# Changing a nanobody against an FMN-binding domain-containing protein

Target, an FMN-binding domain-containing protein from Gammaproteobacteria: MYLVRDDSGELNKIILPIRGYGLWSTLYGFMALESDGNTVAGLGFYEHAETPGLGGEVDNPSWKAIWPGKQVFREDQVAIQVLKGAVPAGSTEKQWQVDGLSGATLTTKGVDNLVRYWMGDQGFKPLLENLRRGEA

Starting nanobody, numbered sequentially along the chain: EVQLVESGGGLVQAGGSLRLSCVASGITSDNYLMAWYRQPPGNERDWVATIVQEDTFYADSVKGRFTVSRDNAKNTLYLQMNSLEPEDTATYYCWDFFKDIWGQGTLVTVSS

This is the structural model for those sequences.
């Protein structure tokens, strides 16, 4: 876990190394959070071998751009999820829902699994809870 | 708008060294997660190295030969390339994670 501070010494971003299996490869990347430890600042993968045009759409700028502003936790539990398809227009839970990769169901499930794992109790959740208490 | 500009590419003999630079214009101190990629002629873009704060990660093909570093005062990312091989011939790109932007690239040619 990397804590990025601004010039005044205040916490700016939290960067979390993440990894998991997609369809064909291990995805290596980062989840970035705002200083509240809950709002997503970004998600991206720097190395993988998923199929271009299918699972390789994890690199698509339009798909990556849907992540900033999403919320990871709801009532102290991991709530963020990557759906199989688009977030329904009528959803009242959009802040915890991310559009899936069209035509790439297994890669989409892989990303959902790895995000929920790394944000959960086996990953960074305990450290993030400590940071949130320290900033209150 | 924010831009990344790579420089330092050129022709070098095998076994030689080059240092690439990636200058970020209009960027604040939020360039703490960046990467280098390369695209060999006629091939796909390959990951080379990533830097997050003070930590660096490298592709197996360049580990021990390439070093990423950063000068925050100059908003500049560096790639020191040593023991260059003809297989390192490529256009090299820098990438900023948060902004999801690429530079236009700098060509490195390693002659045998």
């Amino acid at each position: 876990m990397y804590l990025v501070r601004d010039d005044s010494g205040e916490l700016n971003k939290i960067i979390l190394p993440i990894r998991g299996y997609g369809l064909w490869s291990t995805l290596y990347g980062f989840m970035a959070l705002e200083s509240d430890g809950n709002t997503v600042a970004g998600l991206g993968f720097y190395e993988h071998a998923e199929t271009p045009g299918l699972g390789g759409e994890v690199d698509n700028p339009s798909w990556k751009a849907i992540w900033p502003g999403k919320q990871v936790f709801r009532e102290d539990q991991v709530a963020i999820q990557v759906l199989k398809g688009a977030v329904p227009a009528g959803s009242t839970e959009k802040q915890w829902q991310v559009d899936g990769l069209s035509g790439a169901t297994l890669t989409t499930k892989g990303v959902d699994n790895l995000v929920r794992y790394w944000m959960g109790d086996q990953g960074f959740k305990p450290l993030l809870e400590n940071l949130r208490r320290g900033e209150a | 708008e924010v831009q990344l500009v790579e420089s330092g590419g050129g022709l070098v003999q095998a076994g030689g060294s080059l240092r690439l630079s990636c200058v970020a214009s209009g960027i604040t101190s939020d360039n703490y997660l960046m990467a280098w990629y390369r695209q060999p002629p006629g091939n796909e873009r390959d990951w080379v190295a990533t830097i997050v704060q003070e930590d660096t990660f490298y592709a197996d093909s360049v580990k021990g030969r390439f070093t990423v570093s950063r000068d925050n005062a100059k908003n500049t990312l560096y790639l020191q390339m040593n023991s260059l091989e003809p297989e390192d011939t490529a256009t090299y790109y820098c990438w900023d994670f948060f902004k999801d932007i690429w530079g236009q690239g700098t060509l490195v040619t390693v002659s045998s």

All structures here are computed, so every effect on binding is a prediction rather than a measurement.

## Trial 1: Q53D + D55S

In the binder's CDR2, Q53 lies against target Y2 and V4 and hydrogen-bonds to the L3 backbone, while D55 hydrogen-bonds to Y2. The pair of changes comes out behind in the prediction, so the starting design remains the parent sequence. D53 only grazes the target, and S55 touches Y2 without bonding to it. The shorter side chains probably give up more than new contacts elsewhere recover.

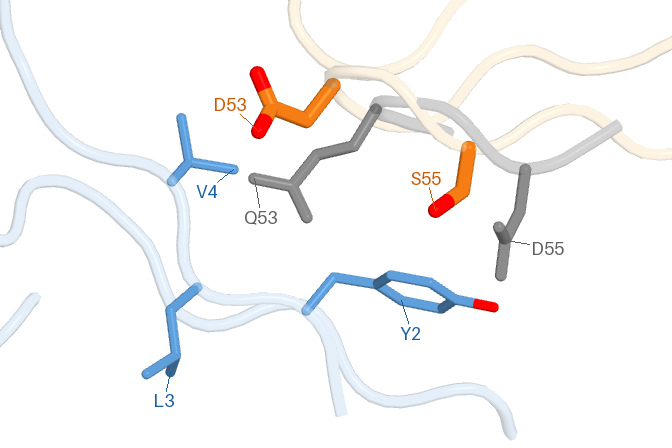
Q53D + D55S near target Y2, L3 and V4, with old side chains gray, new ones orange and target residues blue. Here and below, any dashes link polar atoms that lie close in one sampled model; only those that persist from model to model count as bonds in the text.

## Trial 2: V52T

Binder V52, also in CDR2, nestles against target Y2, I15 and F30. The prediction puts threonine behind the parent sequence. T52 makes no lasting contact, and neighboring Q53 loses its bond to the target's L3 backbone. Threonine has valine's shape, so its hydroxyl is the likely misfit on this hydrophobic patch.

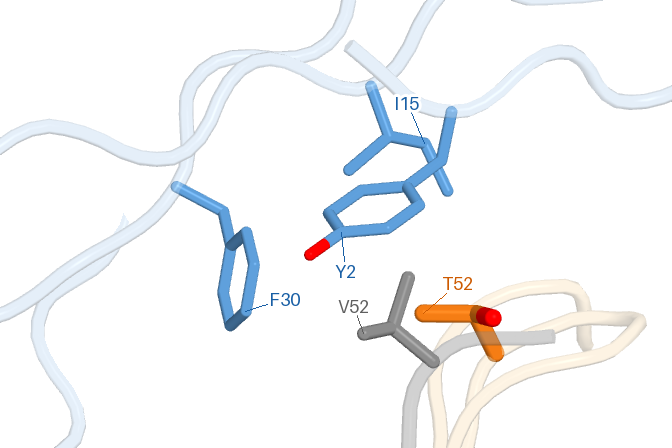
V52T beside target Y2, I15 and F30.

## Trial 3: V52Y

The same valine, against target Y2, I15 and F30, now becomes tyrosine. This variant comes out far behind in the prediction, and the model cannot place it reliably. The ring may be too bulky for the space.

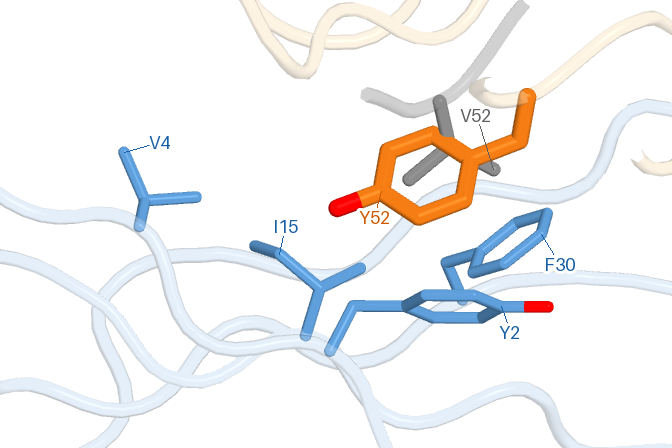
V52Y with target Y2, V4, I15 and F30.

## Trial 4: L33F + Q53D

Binder L33 in CDR1 touches target F30, while Q53 meets Y2, V4 and the L3 backbone. Together the changes fall far behind in the prediction. No dependable binding arrangement emerges. Crowding at 33 or a lost hydrogen bond at 53 could contribute, but the trial cannot separate them.

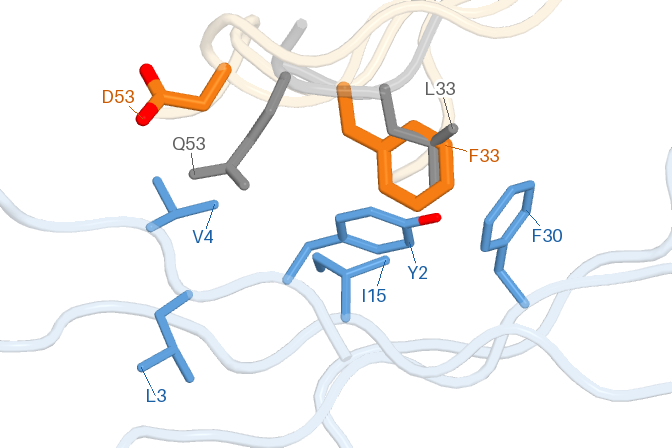
L33F + Q53D near target Y2, L3, V4, I15 and F30.

## Trial 5: N31T + Y32P

In CDR1, binder N31 has no regular partner, and Y32 rests on target V4, K13 and I15. The variant comes out ahead in the prediction and becomes the parent sequence. T31 also stays free of the target, while P32 keeps V4 and I15. Proline may stiffen the loop while still offering a nonpolar surface, though neither change is tested alone.

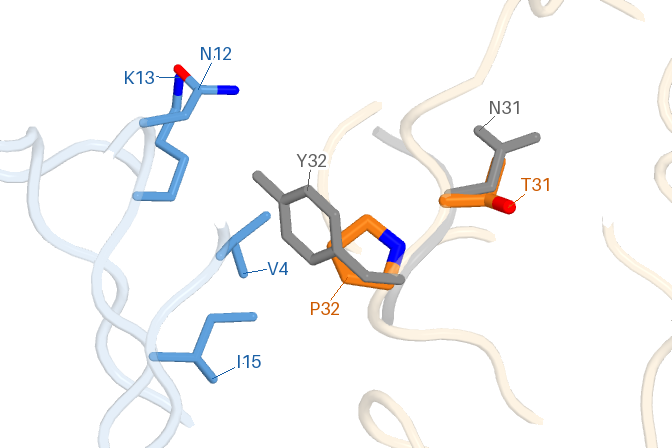
N31T + Y32P near target V4, N12, K13 and I15.

## Trial 6: D100T

Binder D100 in CDR3 forms a salt bridge with target K64. With threonine here, the design lands far behind in the prediction. T100 still touches the lysine but cannot pair with its charge, which likely explains the drop.

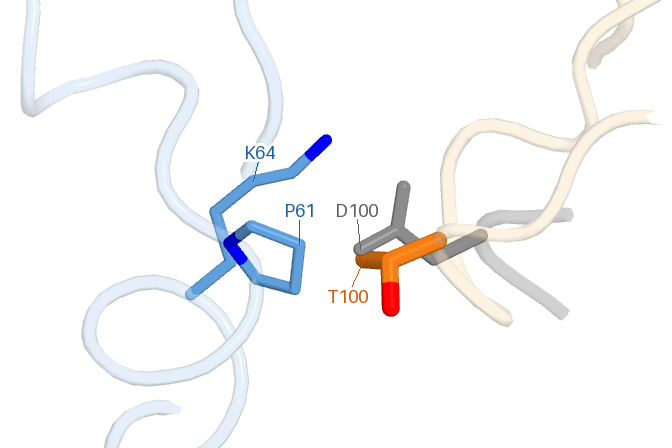
D100T beside target P61 and K64.

## Trial 7: L33G

In the parent sequence, L33 touches both I15 and F30 of the target. Glycine comes out far behind in the prediction, with no trustworthy placement on the target. Removing the side chain probably leaves a hydrophobic gap and loosens CDR1.

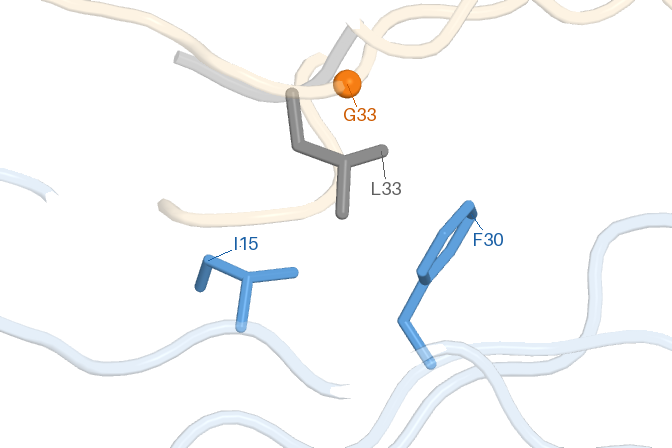
L33G beside target I15 and F30.

## Trial 8: D55Y + W95Q

Binder D55 hydrogen-bonds to target Y2, and W95 in CDR3 only brushes K64. The prediction has this variant about level with the parent sequence, which is kept. Y55 leans on Y2 without the bond, and Q95 remains marginal. The binder shifts, gaining contacts from its F57 to target Y2 and F30 but losing others at Y46 and E47, so gains and losses may cancel.

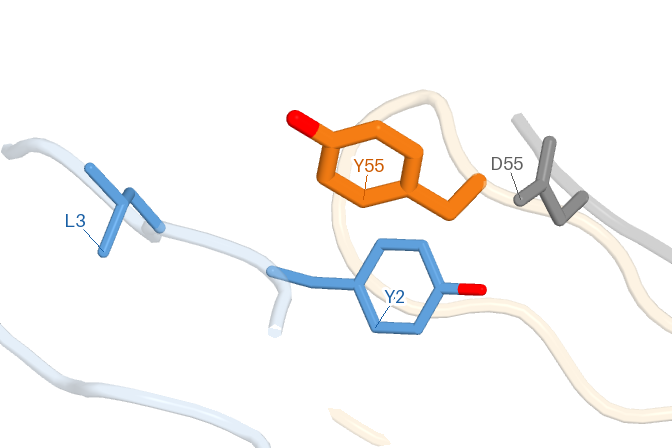
D55Y near target Y2 and L3.

## Trial 9: V52K + F98I

Binder V52 sits against target Y2, I15 and F30, and F98 in CDR3 covers K13, I15 and A32. The combination trails far behind in the prediction, and its position on the target is uncertain. A charge on the hydrophobic patch, the loss of a broad ring, or both could be responsible.

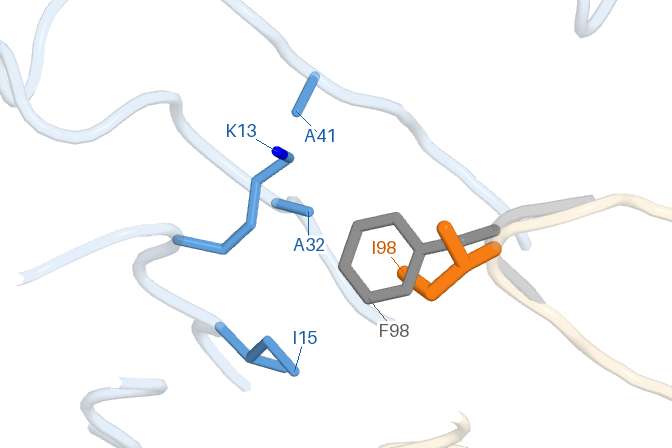
F98I laid onto the earlier design's pose, with target K13, I15, A32 and A41.

## Trial 10: F57L

Binder F57 in CDR2 makes only glancing contact with target Y2. Leucine comes out ahead in the prediction and joins the parent sequence. L57 settles against target Y46 instead, suggesting that the smaller, more flexible side chain fits this spot more readily.

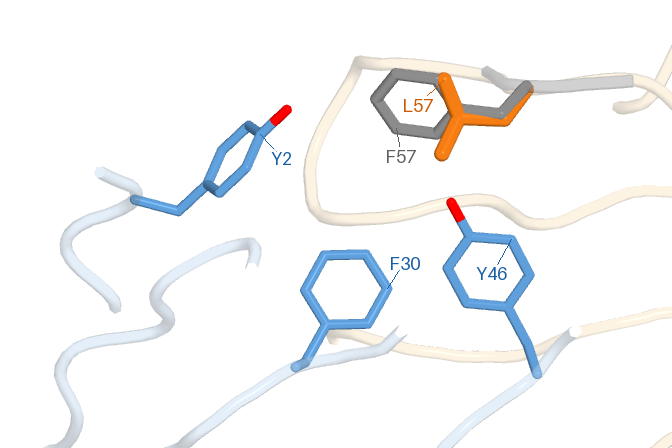
F57L among target Y2, F30 and Y46.

## Trial 11: P32D + F97W

Binder P32 touches target V4 and I15, while F97 in CDR3 lies across F30 and the G42, L43 and G44 strand. In the prediction, the pair comes out behind. W97 adds contact with target A32 and a hydrogen bond to the G44 backbone, but D32 loses I15 and binder L57 loses Y46. Aspartate may suit the nonpolar surface poorly, or the larger ring may displace the binder.

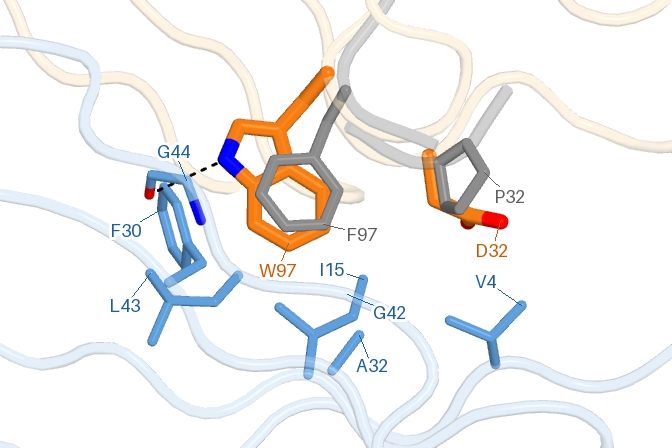
P32D + F97W with target V4, I15, F30, A32, G42, L43 and G44.

## Trial 12: D100P

Proline replaces binder D100, the salt-bridge partner of target K64. The prediction leaves this variant far behind. P100 hardly reaches the lysine, and binder Y37 loses its hydrogen bond to the target's Y46 backbone. As with threonine, the missing negative charge is the likely cause.

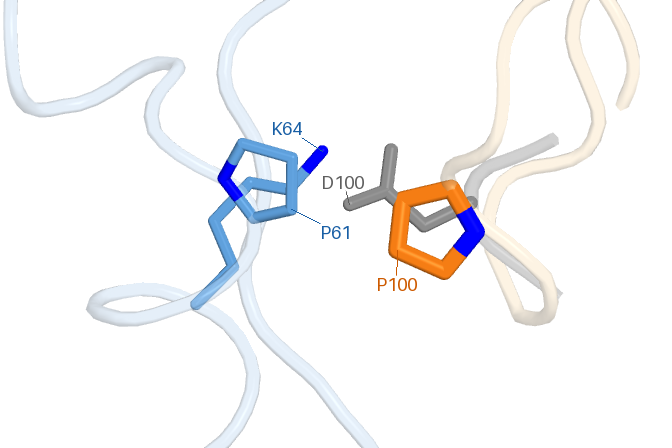
D100P beside target P61 and K64.

## Trial 13: F97Q

Binder F97 spreads over target F30, G42, L43 and G44. Glutamine ends up far behind in the prediction, without a reliable modeled complex. Glycines leave the strand's backbone exposed, and a flexible polar side chain probably covers it less well than a flat ring.

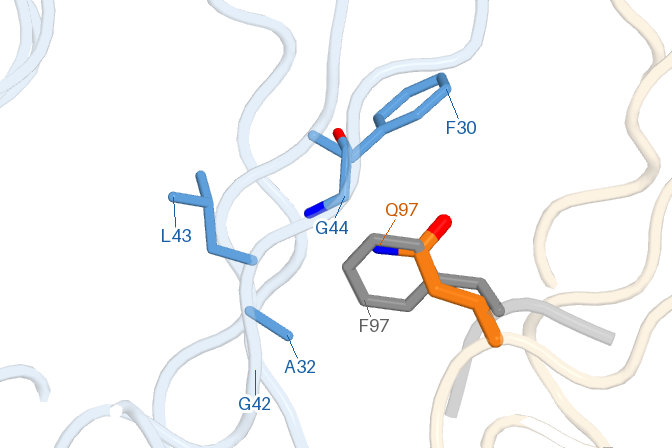
F97Q with target F30, A32, G42, L43 and G44.

## Trial 14: F97L

Leucine takes the place of the binder ring that covers target F30 and G42 through G44. It too comes out far behind in the prediction. Of those partners L97 keeps only G44, although its backbone gains a hydrogen bond to target K64. Hydrophobicity alone appears insufficient without the ring's shape.

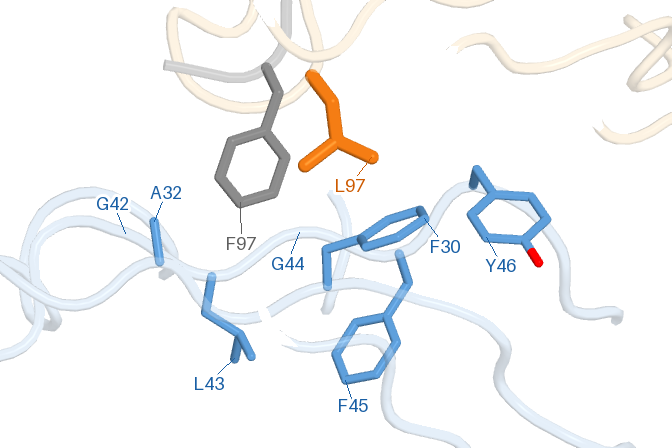
F97L with target F30, A32 and G42 through Y46.

## Trial 15: F97D

Aspartate now replaces binder F97 over target F30 and the G42 to G44 strand. The result is far behind in the prediction, and the model finds no convincing fit. The change likely both uncovers this surface and brings an unpaired charge to it.

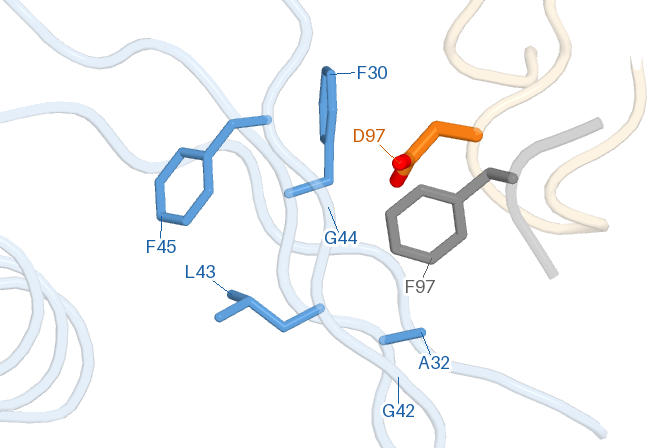
F97D with target F30, A32 and G42 through F45.

## Trial 16: V52L + L57M

Binder V52 contacts target Y2, I15 and F30, and L57 contacts Y46. These conservative changes come out far behind in the prediction. L52 keeps valine's partners and M57 moves to F30, but binder residues 33, 50 and 53 each lose contact with a partner. The longer side chains may push their neighbors away, though either could be responsible.

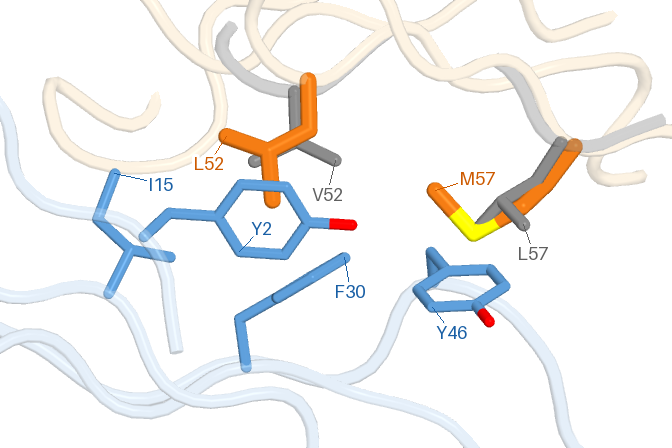
V52L + L57M among target Y2, I15, F30 and Y46.

## Trial 17: T50V + F97Y

Binder T50 in CDR2 touches target F30, as does F97, which also spans G42 through G44. The prediction places the pair far behind the parent sequence. Yet V50 adds target Y46, and Y97 keeps the ring's contacts while hydrogen-bonding to the target backbone. The contacts do not explain the loss, though burying a hydroxyl may cost more than its bonds return.

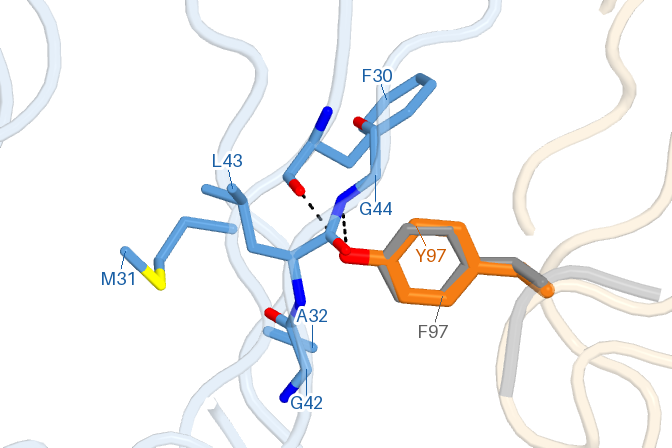
F97Y with target F30, M31, A32, G42, L43 and G44.

## Trial 18: T50V + Q53V

Binder T50 rests on target F30, while Q53 touches Y2 and hydrogen-bonds to the L3 backbone. This pair comes out ahead in the prediction and is carried forward. V50 reaches both F30 and Y46, whereas V53 only skims the target. Binder W47 gains a hydrogen bond to target E47 and F98 gains A41, while L57 loses Y46.

Valine plausibly suits the aromatic surface beside position 50, but neither change is isolated. Since T50V appears in both this trial and trial 17, F97Y is the likelier liability there.

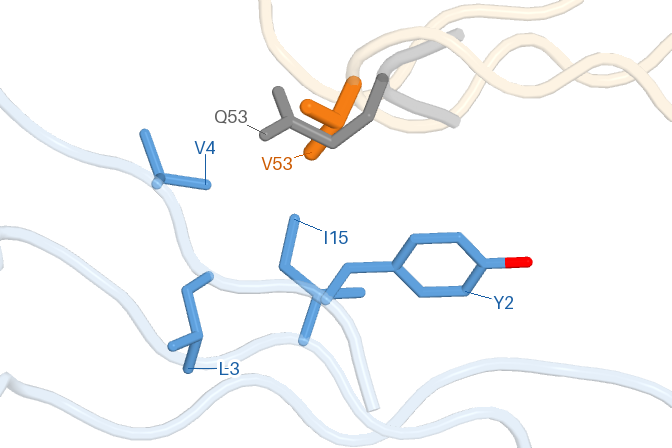
Q53V near target Y2, L3, V4 and I15.

## The resulting design

The best design carries N31T + Y32P + T50V + Q53V + F57L. It comes out far ahead of the start in the prediction, with a confidently modeled interface.

Final sequence: EVQLVESGGGLVQAGGSLRLSCVASGITSDTPLMAWYRQPPGNERDWVAVIVVEDTLYADSVKGRFTVSRDNAKNTLYLQMNSLEPEDTATYYCWDFFKDIWGQGTLVTVSS

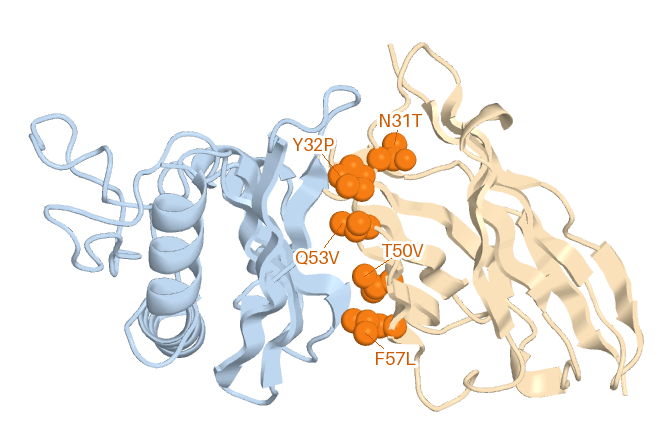
The whole final complex, with the target pale blue, the binder pale orange and side chains that differ from the start as orange spheres.

## What this target wants from a binder

The predictions favor compact nonpolar side chains over the target's strands. Binder P32, L33, V50 and V52 cover target Y2, V4, I15, F30 and Y46. Valine leads every variant tried at 52, and leucine is preferred to phenylalanine at 57.

In CDR3, the predictions favor phenylalanine at 97, lying over target F30 and G42 through G44, and a negative charge at 100 for K64. Binder F98 covers target K13, I15, A32 and A41, though it is never changed alone. Framework Y37 and W47 hold target Y46 and E47. The hydrogen bonds from binder positions 53 and 55 appear dispensable in some combinations.

The predictions argue against polar or bulky residues at 52, glycine at 33, nonaromatic residues at 97 and removing the charge at 100. Larger rings at 97, tried only alongside other changes, show no advantage despite their extra hydrogen bonds.